The starting design is a 72-residue minibinder with two helices, set against a DUF192 domain-containing protein from an unclassified alphaproteobacterium. Every complex here is a computer model, so structures and binding outcomes alike are predictions, not measurements.

Target: MRNKILWMSLVMVLVLCLQSQTTLAEDLTITNDAGNQISLDVEVADNSSSRARGLMFRRTMPETSGMLFIFPDMRQPSFWMKNTLIPLDMLFLDENGQVVDIHNMAMPQDLTTITSSQPAKAVLEINGGMAEKWGIGLKSKISSNSLAKSLE

Starting design: NSEDDQEEAKREFKKKIKMFKKAIETLKDLGVDKDVLLEIIKIFKERQKEQFEVFPELKDEIRELKEKVENQ

Predicted structure:
């Protein structure tokens, strides 16, 4: 009995210490308003913990990187720049990856709530200014394996 | 970053901390060496560093646990 309790406690500690917050990067393609394709390498945030942290505390992000936030259902998500050190563009996406709203140049540390005018299934955060540079607008669409999988 | 998910993320992390504290206290009651317990707490804090950055007020839970182990 005592050895079993010791073993179970050690296993619990191991599990709790090994529970990883690792975010795997995946390829994501944006087809912009002009029909041109931009390839990104994105981290995926698909649970409350990863979505709440997001890109907080990042001092830099590669130009072709970003984070794809996936929600369990369609909603109008509330976003902010708390603890965020770099400017971001936010692309609000429906379940098919279609851009339904854009917030350009969200500024570091700004706690003002940002939300979509339309229901969204996901949000793509990229470096501030990249949406304009890459011609991304309301006719743009993204393709992501994780977004597609989230619909099953 | 998602504002909506703050309270749920905090609640989930609090639950993880509570389970960890229970495990440490059980190991202490079973006679596990104090220096081993302190090392395990250090590892947990390092592995959860990102979550403690998001919710810095929860660092107090770990500080209190360390004091409890140190003051056997």
């Amino acid at each position: 009995m005592r050895n079993k309790i010791l073993w179970m406690s050690l296993v619990m500690v191991l599990v709790l210490c090994l529970q990883s917050q690792t975010t795997l990067a995946e390829d994501l393609t944006i087809t912009n308003d002009a029909g041109n394709q931009i390839s990104l390498d994105v981290e995926v945030a698909d649970n409350s913990s990863s979505r709440a942290r997001g890109l907080m505390f990042r001092r830099t992000m590669p130009e072709t990187s970003g984070m794809l936030f996936i929600f369990p259902d369609m909603r109008q998500p509330s976003f902010w720049m708390k603890n965020t050190l770099i400017p971001l563009d936010m692309l609000f996406l429906d379940e098919n990856g279609q851009v339904v709203d854009i917030h350009n140049m969200a500024m570091p540390q700004d706690l003002t709530t940002i939300t979509s005018s339309q229901p969204a299934k996901a949000v793509l955060e990229i470096n501030g200014g990249m949406a304009e540079k890459w011609g991304i607008g309301l006719k743009s669409k993204i393709s992501s394996n994780s977004l597609a999988k989230s619909l099953e | 970053n998602s504002e909506d998910d703050q309270e749920e993320a905090k609640r989930e992390f609090k639950k993880k901390i509570k389970m960890f504290k229970k495990a440490i206290e059980t190991l202490k009651d079973l006679g596990v060496d104090k220096d081993v317990l302190l090392e395990i707490i250090k590892i947990f804090k390092e592995r959860q560093k990102e979550q403690f950055e998001v919710f810095p007020e929860l660092k107090d839970e770990i500080r209190e646990l360390k004091e409890k182990v140190e003051n056997q």

The binder's first six residues lie between two stretches of the target, around R51 and around S78 to W80, making several backbone hydrogen bonds. Binder D5 forms a salt bridge with target R51, while binder E50 and E53 pair with target R53. Farther along, binder F20, L27, I40 and F44 meet the target's hydrophobic N-terminal helix. All edits are to the binder.

## Design 1

Once N1P and E50D are in the sequence, predicted affinity is higher. Proline gives up several hydrogen bonds but keeps the backbone one to target W80, and its nonpolar ring rests against target M56 and W80. In helix 2, the shorter D50 retains the salt bridge to target R53. Either edit could be responsible, and both carry forward in the best design so far.

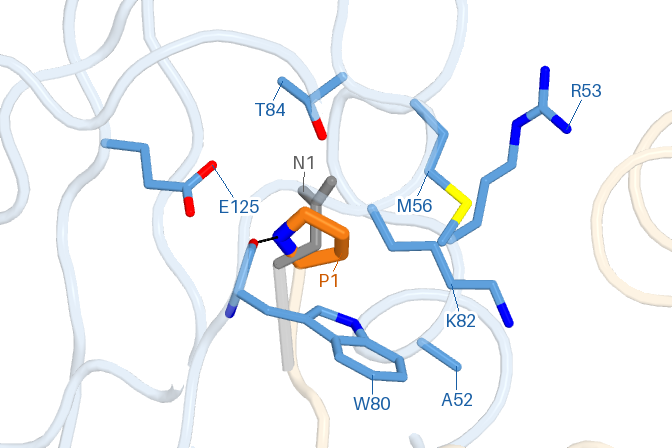
N1P near target M56, W80 and T84, with the old side chain gray, the new one orange and target residues blue. Only one of the repeated predictions is pictured each time, with dashes for its possible hydrogen bonds; the text follows the consensus of the predictions, so the two can differ.

## Design 2

Together, S2N, A9Q, A23P and E53S greatly impair predicted binding. N2 reaches target F71 and S78, but binder D4 loses a backbone hydrogen bond to S78. Q9 adds contacts around target S48, while S53 trades the salt bridge to target R53 for a hydrogen bond. Proline may also strain helix 1, so there are several suspects.

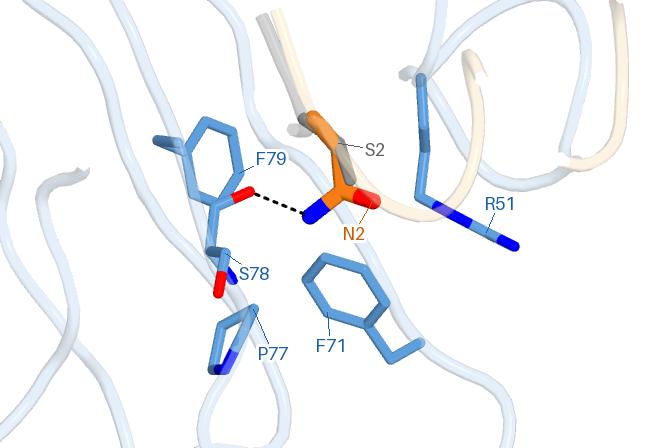
S2N with target R51, F71, S78 and F79.

## Design 3

With P1R, D5Y, A9M and I40Y, computed affinity falls far below that of the best design so far. The model cannot place this binder reliably, so its contacts are unknown. All four side chains grow, and tyrosine cannot replace D5's salt bridge to target R51; crowding and lost charge pairing are plausible causes.

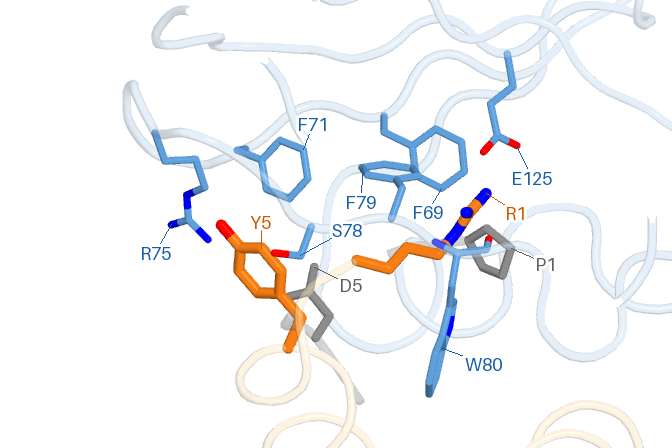
P1R and D5Y laid onto the earlier design's pose, with target R75, F79, W80 and E125.

## Design 4

The modelled interface for S2Q with L30R is likely much worse. Like asparagine, Q2 reaches target F71 and S78 while binder D4 loses its backbone bond to S78, suggesting that a larger residue displaces its neighbors. R30 also puts a charge against hydrophobic target L6 and W7.

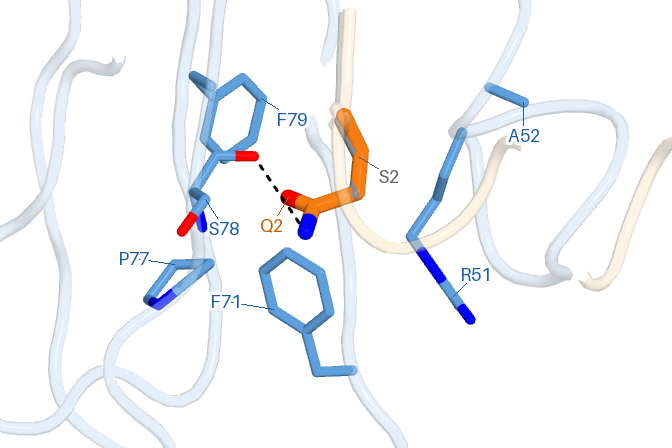
S2Q with target R51, F71, S78 and F79.

## Design 5

Once S2D, D5E, I40F and R47N are in place, expected affinity is much lower. E5 adds a salt bridge to target R75, F40 reaches target L10, and N47 bonds to the backbone of target C17. Yet binder E3 leaves target F79, and D4 again loses its backbone bond to target S78. Extra contacts apparently cannot compensate for a disturbed N-terminal segment.

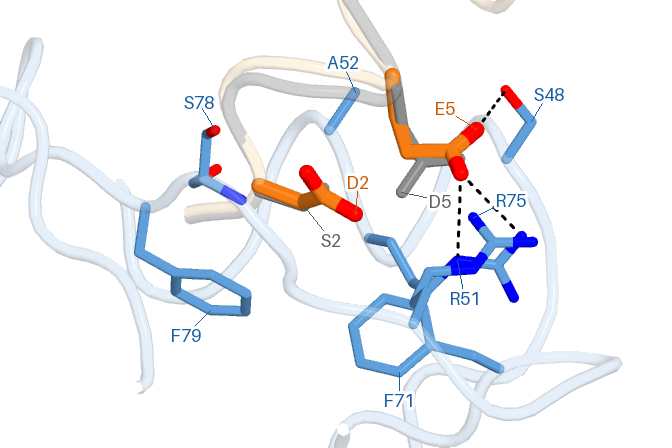
S2D and D5E with target S48, R51, R75 and F79.

## Design 6

Swapped in together, Q6M, L27M, V32M and D33S boost predicted binding. M6 gives up a hydrogen bond to target A52 and lies against target W80 and K82. M27 shifts from target S9 and L10 to W7, L10 and L14, and M32, in the binder's loop, also meets W7. S33 makes no lasting contact. Flexible, nonpolar methionines plausibly suit these surfaces, though no single edit can be credited. All four carry forward in the new best design so far.

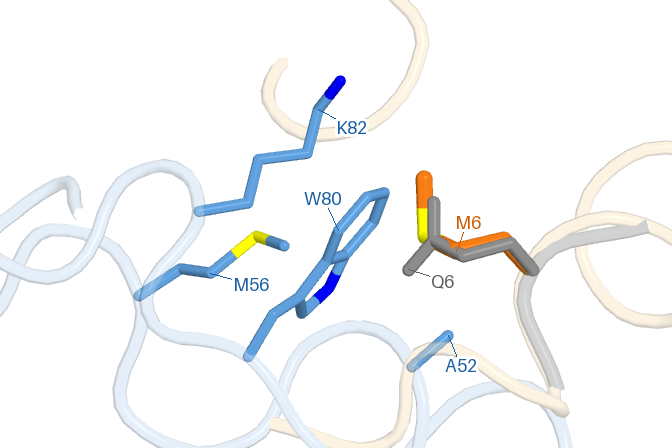
Q6M with target A52, W80 and K82.

## Design 7

With A23V and I43L, computed affinity about matches that of the best design so far. V23 settles against target V13, which alanine only grazes, and L43 keeps isoleucine's contact with target L18. Both edits preserve nonpolar character, and neither is kept.

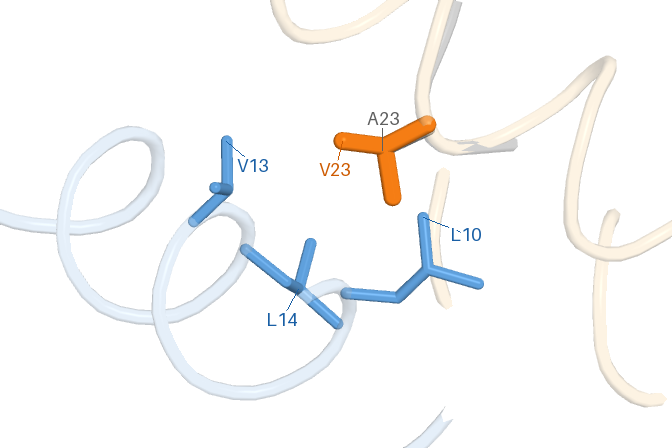
A23V with target L10, V13 and L14.

## Design 8

The modelled interface for E8K with A23V is likely as good as that of the best design so far. K8 touches target S48 just as glutamate does, so charge seems unimportant there. V23 meets target L10 and V13, again without evident benefit. Neither edit carries forward.

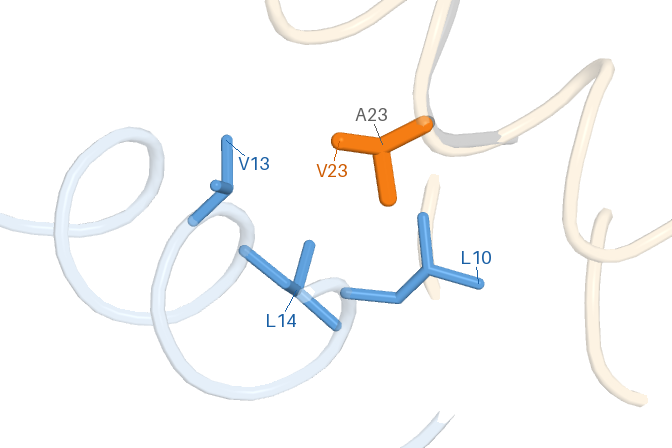
A23V beside target L10, V13 and L14.

## Design 9

Once P1N, T26I, M27L and D50E are introduced, predicted affinity is lower. Three of these restore starting residues. N1 regains its hydrogen bonds but leaves target M56, L27 loses target W7 and L14, and E50 lacks D50's backbone bond to target R53. I26 slips off target L10. Nonpolar fit may matter more here than added hydrogen bonds.

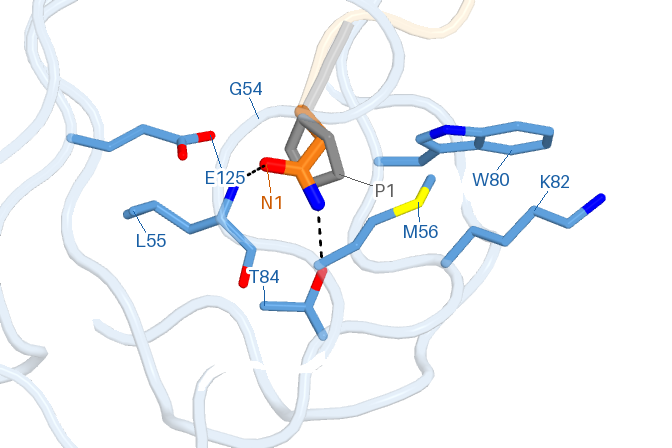
P1N with target G54, L55, W80, T84 and E125.

## Design 10

Swapping in E3K and M6R leaves expected binding about unchanged. K3 keeps glutamate's contacts with target S78, F79, W80 and T113 despite the reversed charge. R6 still lies against target W80 and K82, although it brings like charges together. Both positions may value a long side chain over a particular charge. The edits are not kept.

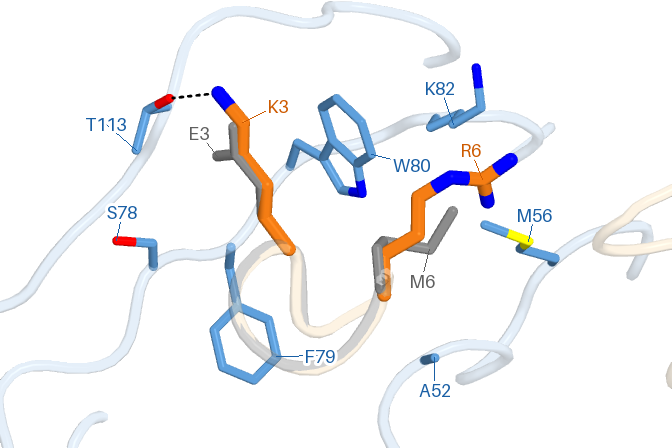
E3K and M6R with target S78, W80, K82 and T113.

## Design 11

With E3R, E12L, F20L and E53R, computed affinity stays about level. R3 holds most of glutamate's contacts, and L12 remains marginal. L20 leaves target L14 and C17, while binder R53 loses the salt bridge to target R53 but still touches target F57. Even binder D4's backbone bond to target S78 goes, so losing it cannot alone explain earlier drops. The contacts do not explain this tolerance, and the best design so far stands.

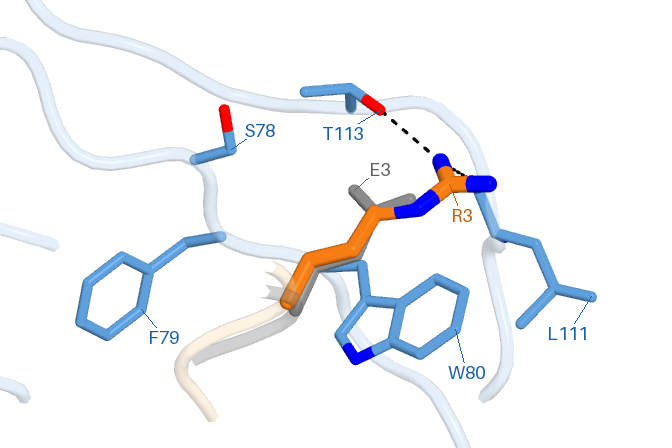
E3R with target S78, F79, W80 and T113.

## Design 12

The modelled interface for I40N with Q51K is likely worse. N40 exchanges nonpolar contact with target L14 for a backbone hydrogen bond to target Q19. K51 loses glutamine's hydrogen bond to target S49. Either loss in helix 2 could account for the decline.

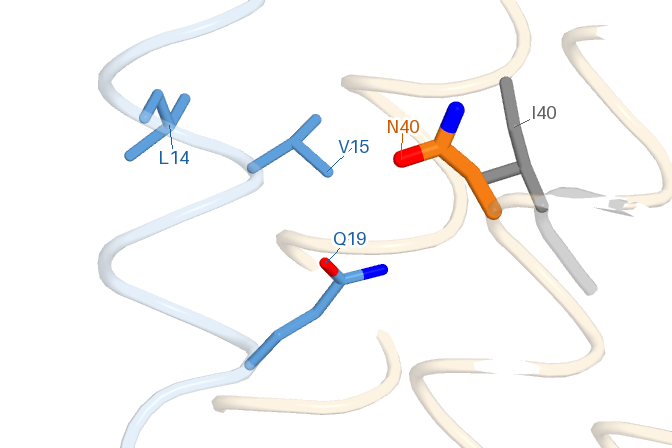
I40N with target L14, V15 and Q19.

## Design 13

Once S2D, D5T, F44W and Q51T are present, predicted affinity is far lower. D2 presses toward target F71, and neutral T5 loses the salt bridge to target R51. W44 leaves target L18, and T51 no longer bonds to target S49. The damage is widespread, though a replaced S2 again accompanies a large drop.

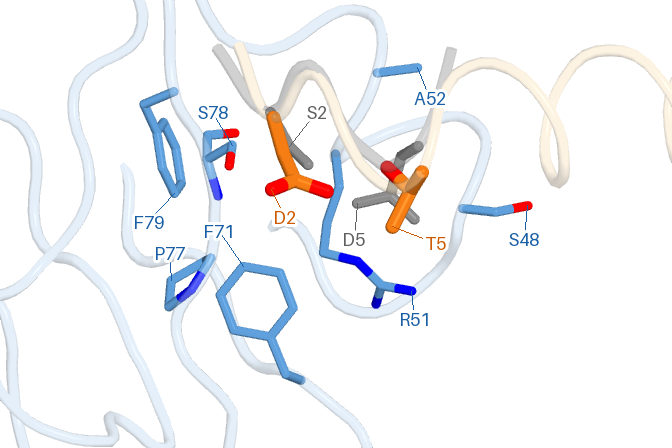
S2D and D5T with target S48, R51, F71 and F79.

## Design 14

Together, F20N, M27F, F44K and Q51D weaken predicted binding. N20 loses steady contact, and K44 trades target C17 and L18 for L16. The rigid F27 meets target M12 instead of W7, L10 and L14. Since D51 keeps the hydrogen bond to target S49, poorer hydrophobic packing is the likelier cause.

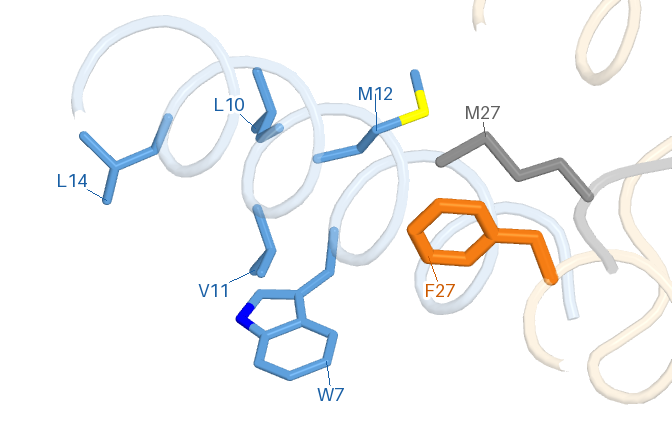
M27F with target W7, L10, M12 and L14.

## Design 15

With E8D and M27K, computed affinity decreases. The shorter D8 scarcely reaches target S48. K27 keeps target L10 but loses W7 and L14. Lysine is flexible like methionine, but its charged tip probably suits this oily patch poorly.

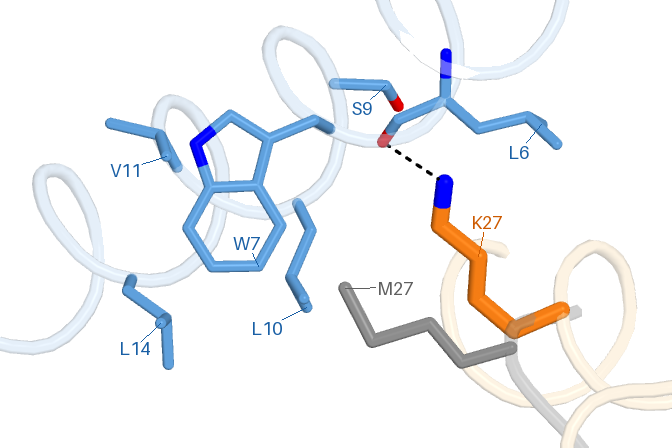
M27K with target W7, L10 and L14.

## Design 16

The modelled interface for P1V, A9L, F20L and Q48E is likely far worse, and the binder shifts position. V1 touches more of the target, from R53 to M56, and L9 presses on target S49 and A52. L20 leaves target L14 and C17, and E48 loses hydrogen bonds to the target backbone at C17 and Q19. Since F20L is tolerated in design 11, the other edits are likelier causes.

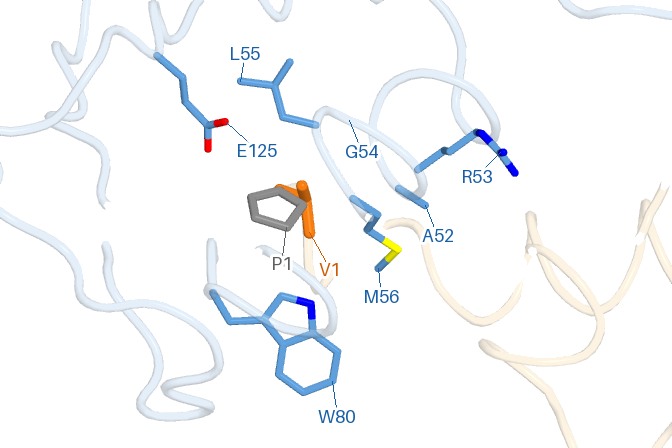
P1V with target R53, G54, M56 and W80.

## Design 17

Once A9G, E12N, D50E and E53D are in the sequence, expected affinity is much lower. N12 gains a hydrogen bond to target S48, but E50 lacks the backbone bond to target R53, and D53 loses its salt bridge to that arginine. G9 remains marginal at the interface and may loosen helix 1, as glycine often does.

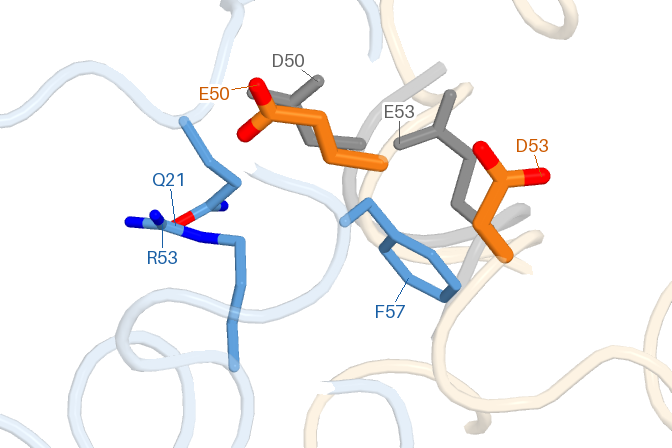
D50E and E53D with target R53 and F57.

## Design 18

Swapping in D4K and D50E impairs predicted binding. K4 still touches target S78 but loses all of aspartate's hydrogen bonds to it. E50 again lacks the backbone bond to target R53, and binder E53 loses its salt bridge too. The short aspartates seem to fit better, although their effects cannot be separated.

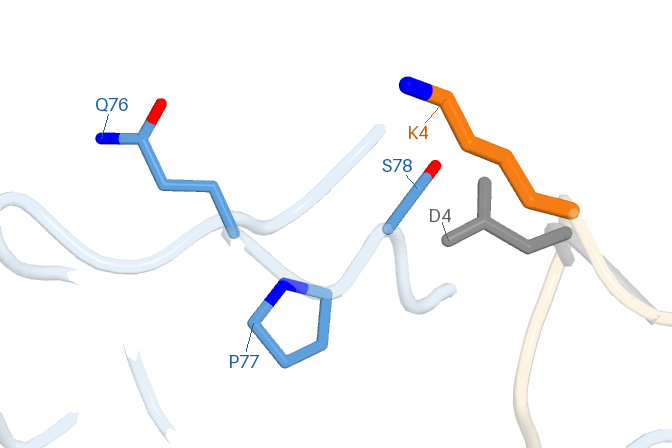
D4K with target Q76, P77 and S78.

## Design 19

With E3G and M6Q, computed affinity decreases. G3 keeps the backbone bond to target S78 but has no side chain to meet target F79, W80 or T113. Q6 regains its bond to target A52 and loses target K82. Reduced packing around W80 is a plausible cause.

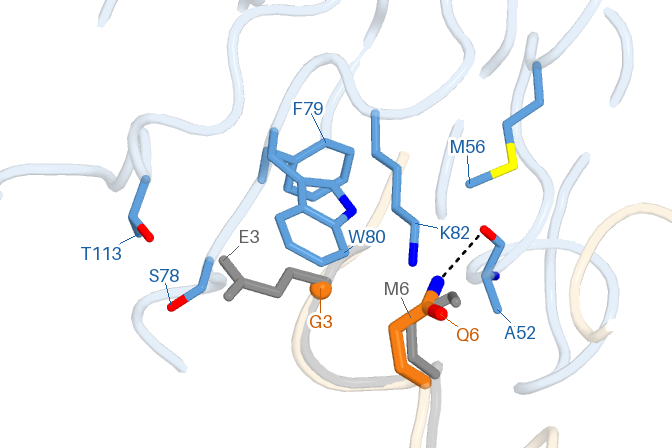
E3G and M6Q with target A52, W80, K82 and T113.

## What the target favors

The overall best is design 6, which carries N1P, Q6M, L27M, V32M, D33S and E50D. It is predicted to bind better than the starting design, and its modelled interface is confident.

Final design: PSEDDMEEAKREFKKKIKMFKKAIETMKDLGMSKDVLLEIIKIFKERQKDQFEVFPELKDEIRELKEKVENQ

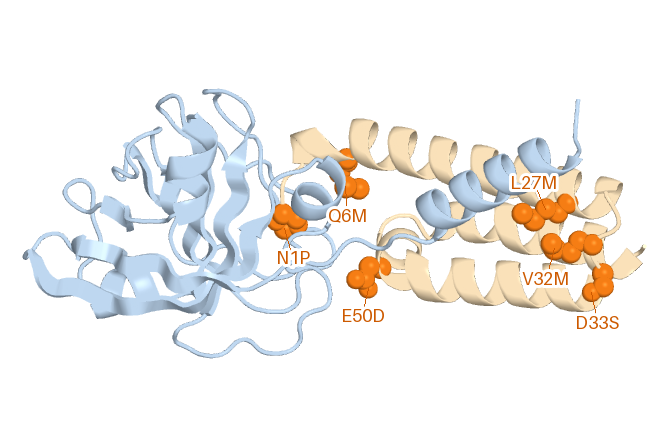
The final complex, with the target pale blue, the binder pale orange and side chains that differ from the start as orange spheres.

The predictions favor a closely fitted binder N-terminus: P1 against target M56 and W80, a small serine at position 2, D4 bonded to target S78, and D5 paired with target R51. Binder positions 3 and 6 appear to need long side chains near target W80, and both tolerate positive charge. Every design that replaces S2 or A9 fares far worse, though always with other edits present.

Along the target's N-terminal helix, the predictions favor nonpolar side chains: binder M27 and M32 at target W7, I40 at target L14, and F44 at target C17 and L18. Binder positions 20, 23 and 43 accept modest nonpolar swaps. In helix 2, the favored polar contacts are binder Q48 with the target backbone, Q51 with target S49, and D50 with target R53, while binder position 53 is more permissive.

The models argue against enlarging position 2, removing the side chain at position 3, putting proline or glycine within helix 1, and setting polar groups against the hydrophobic helix. Added contacts alone are a poor guide to predicted affinity, especially when they disturb those already in place.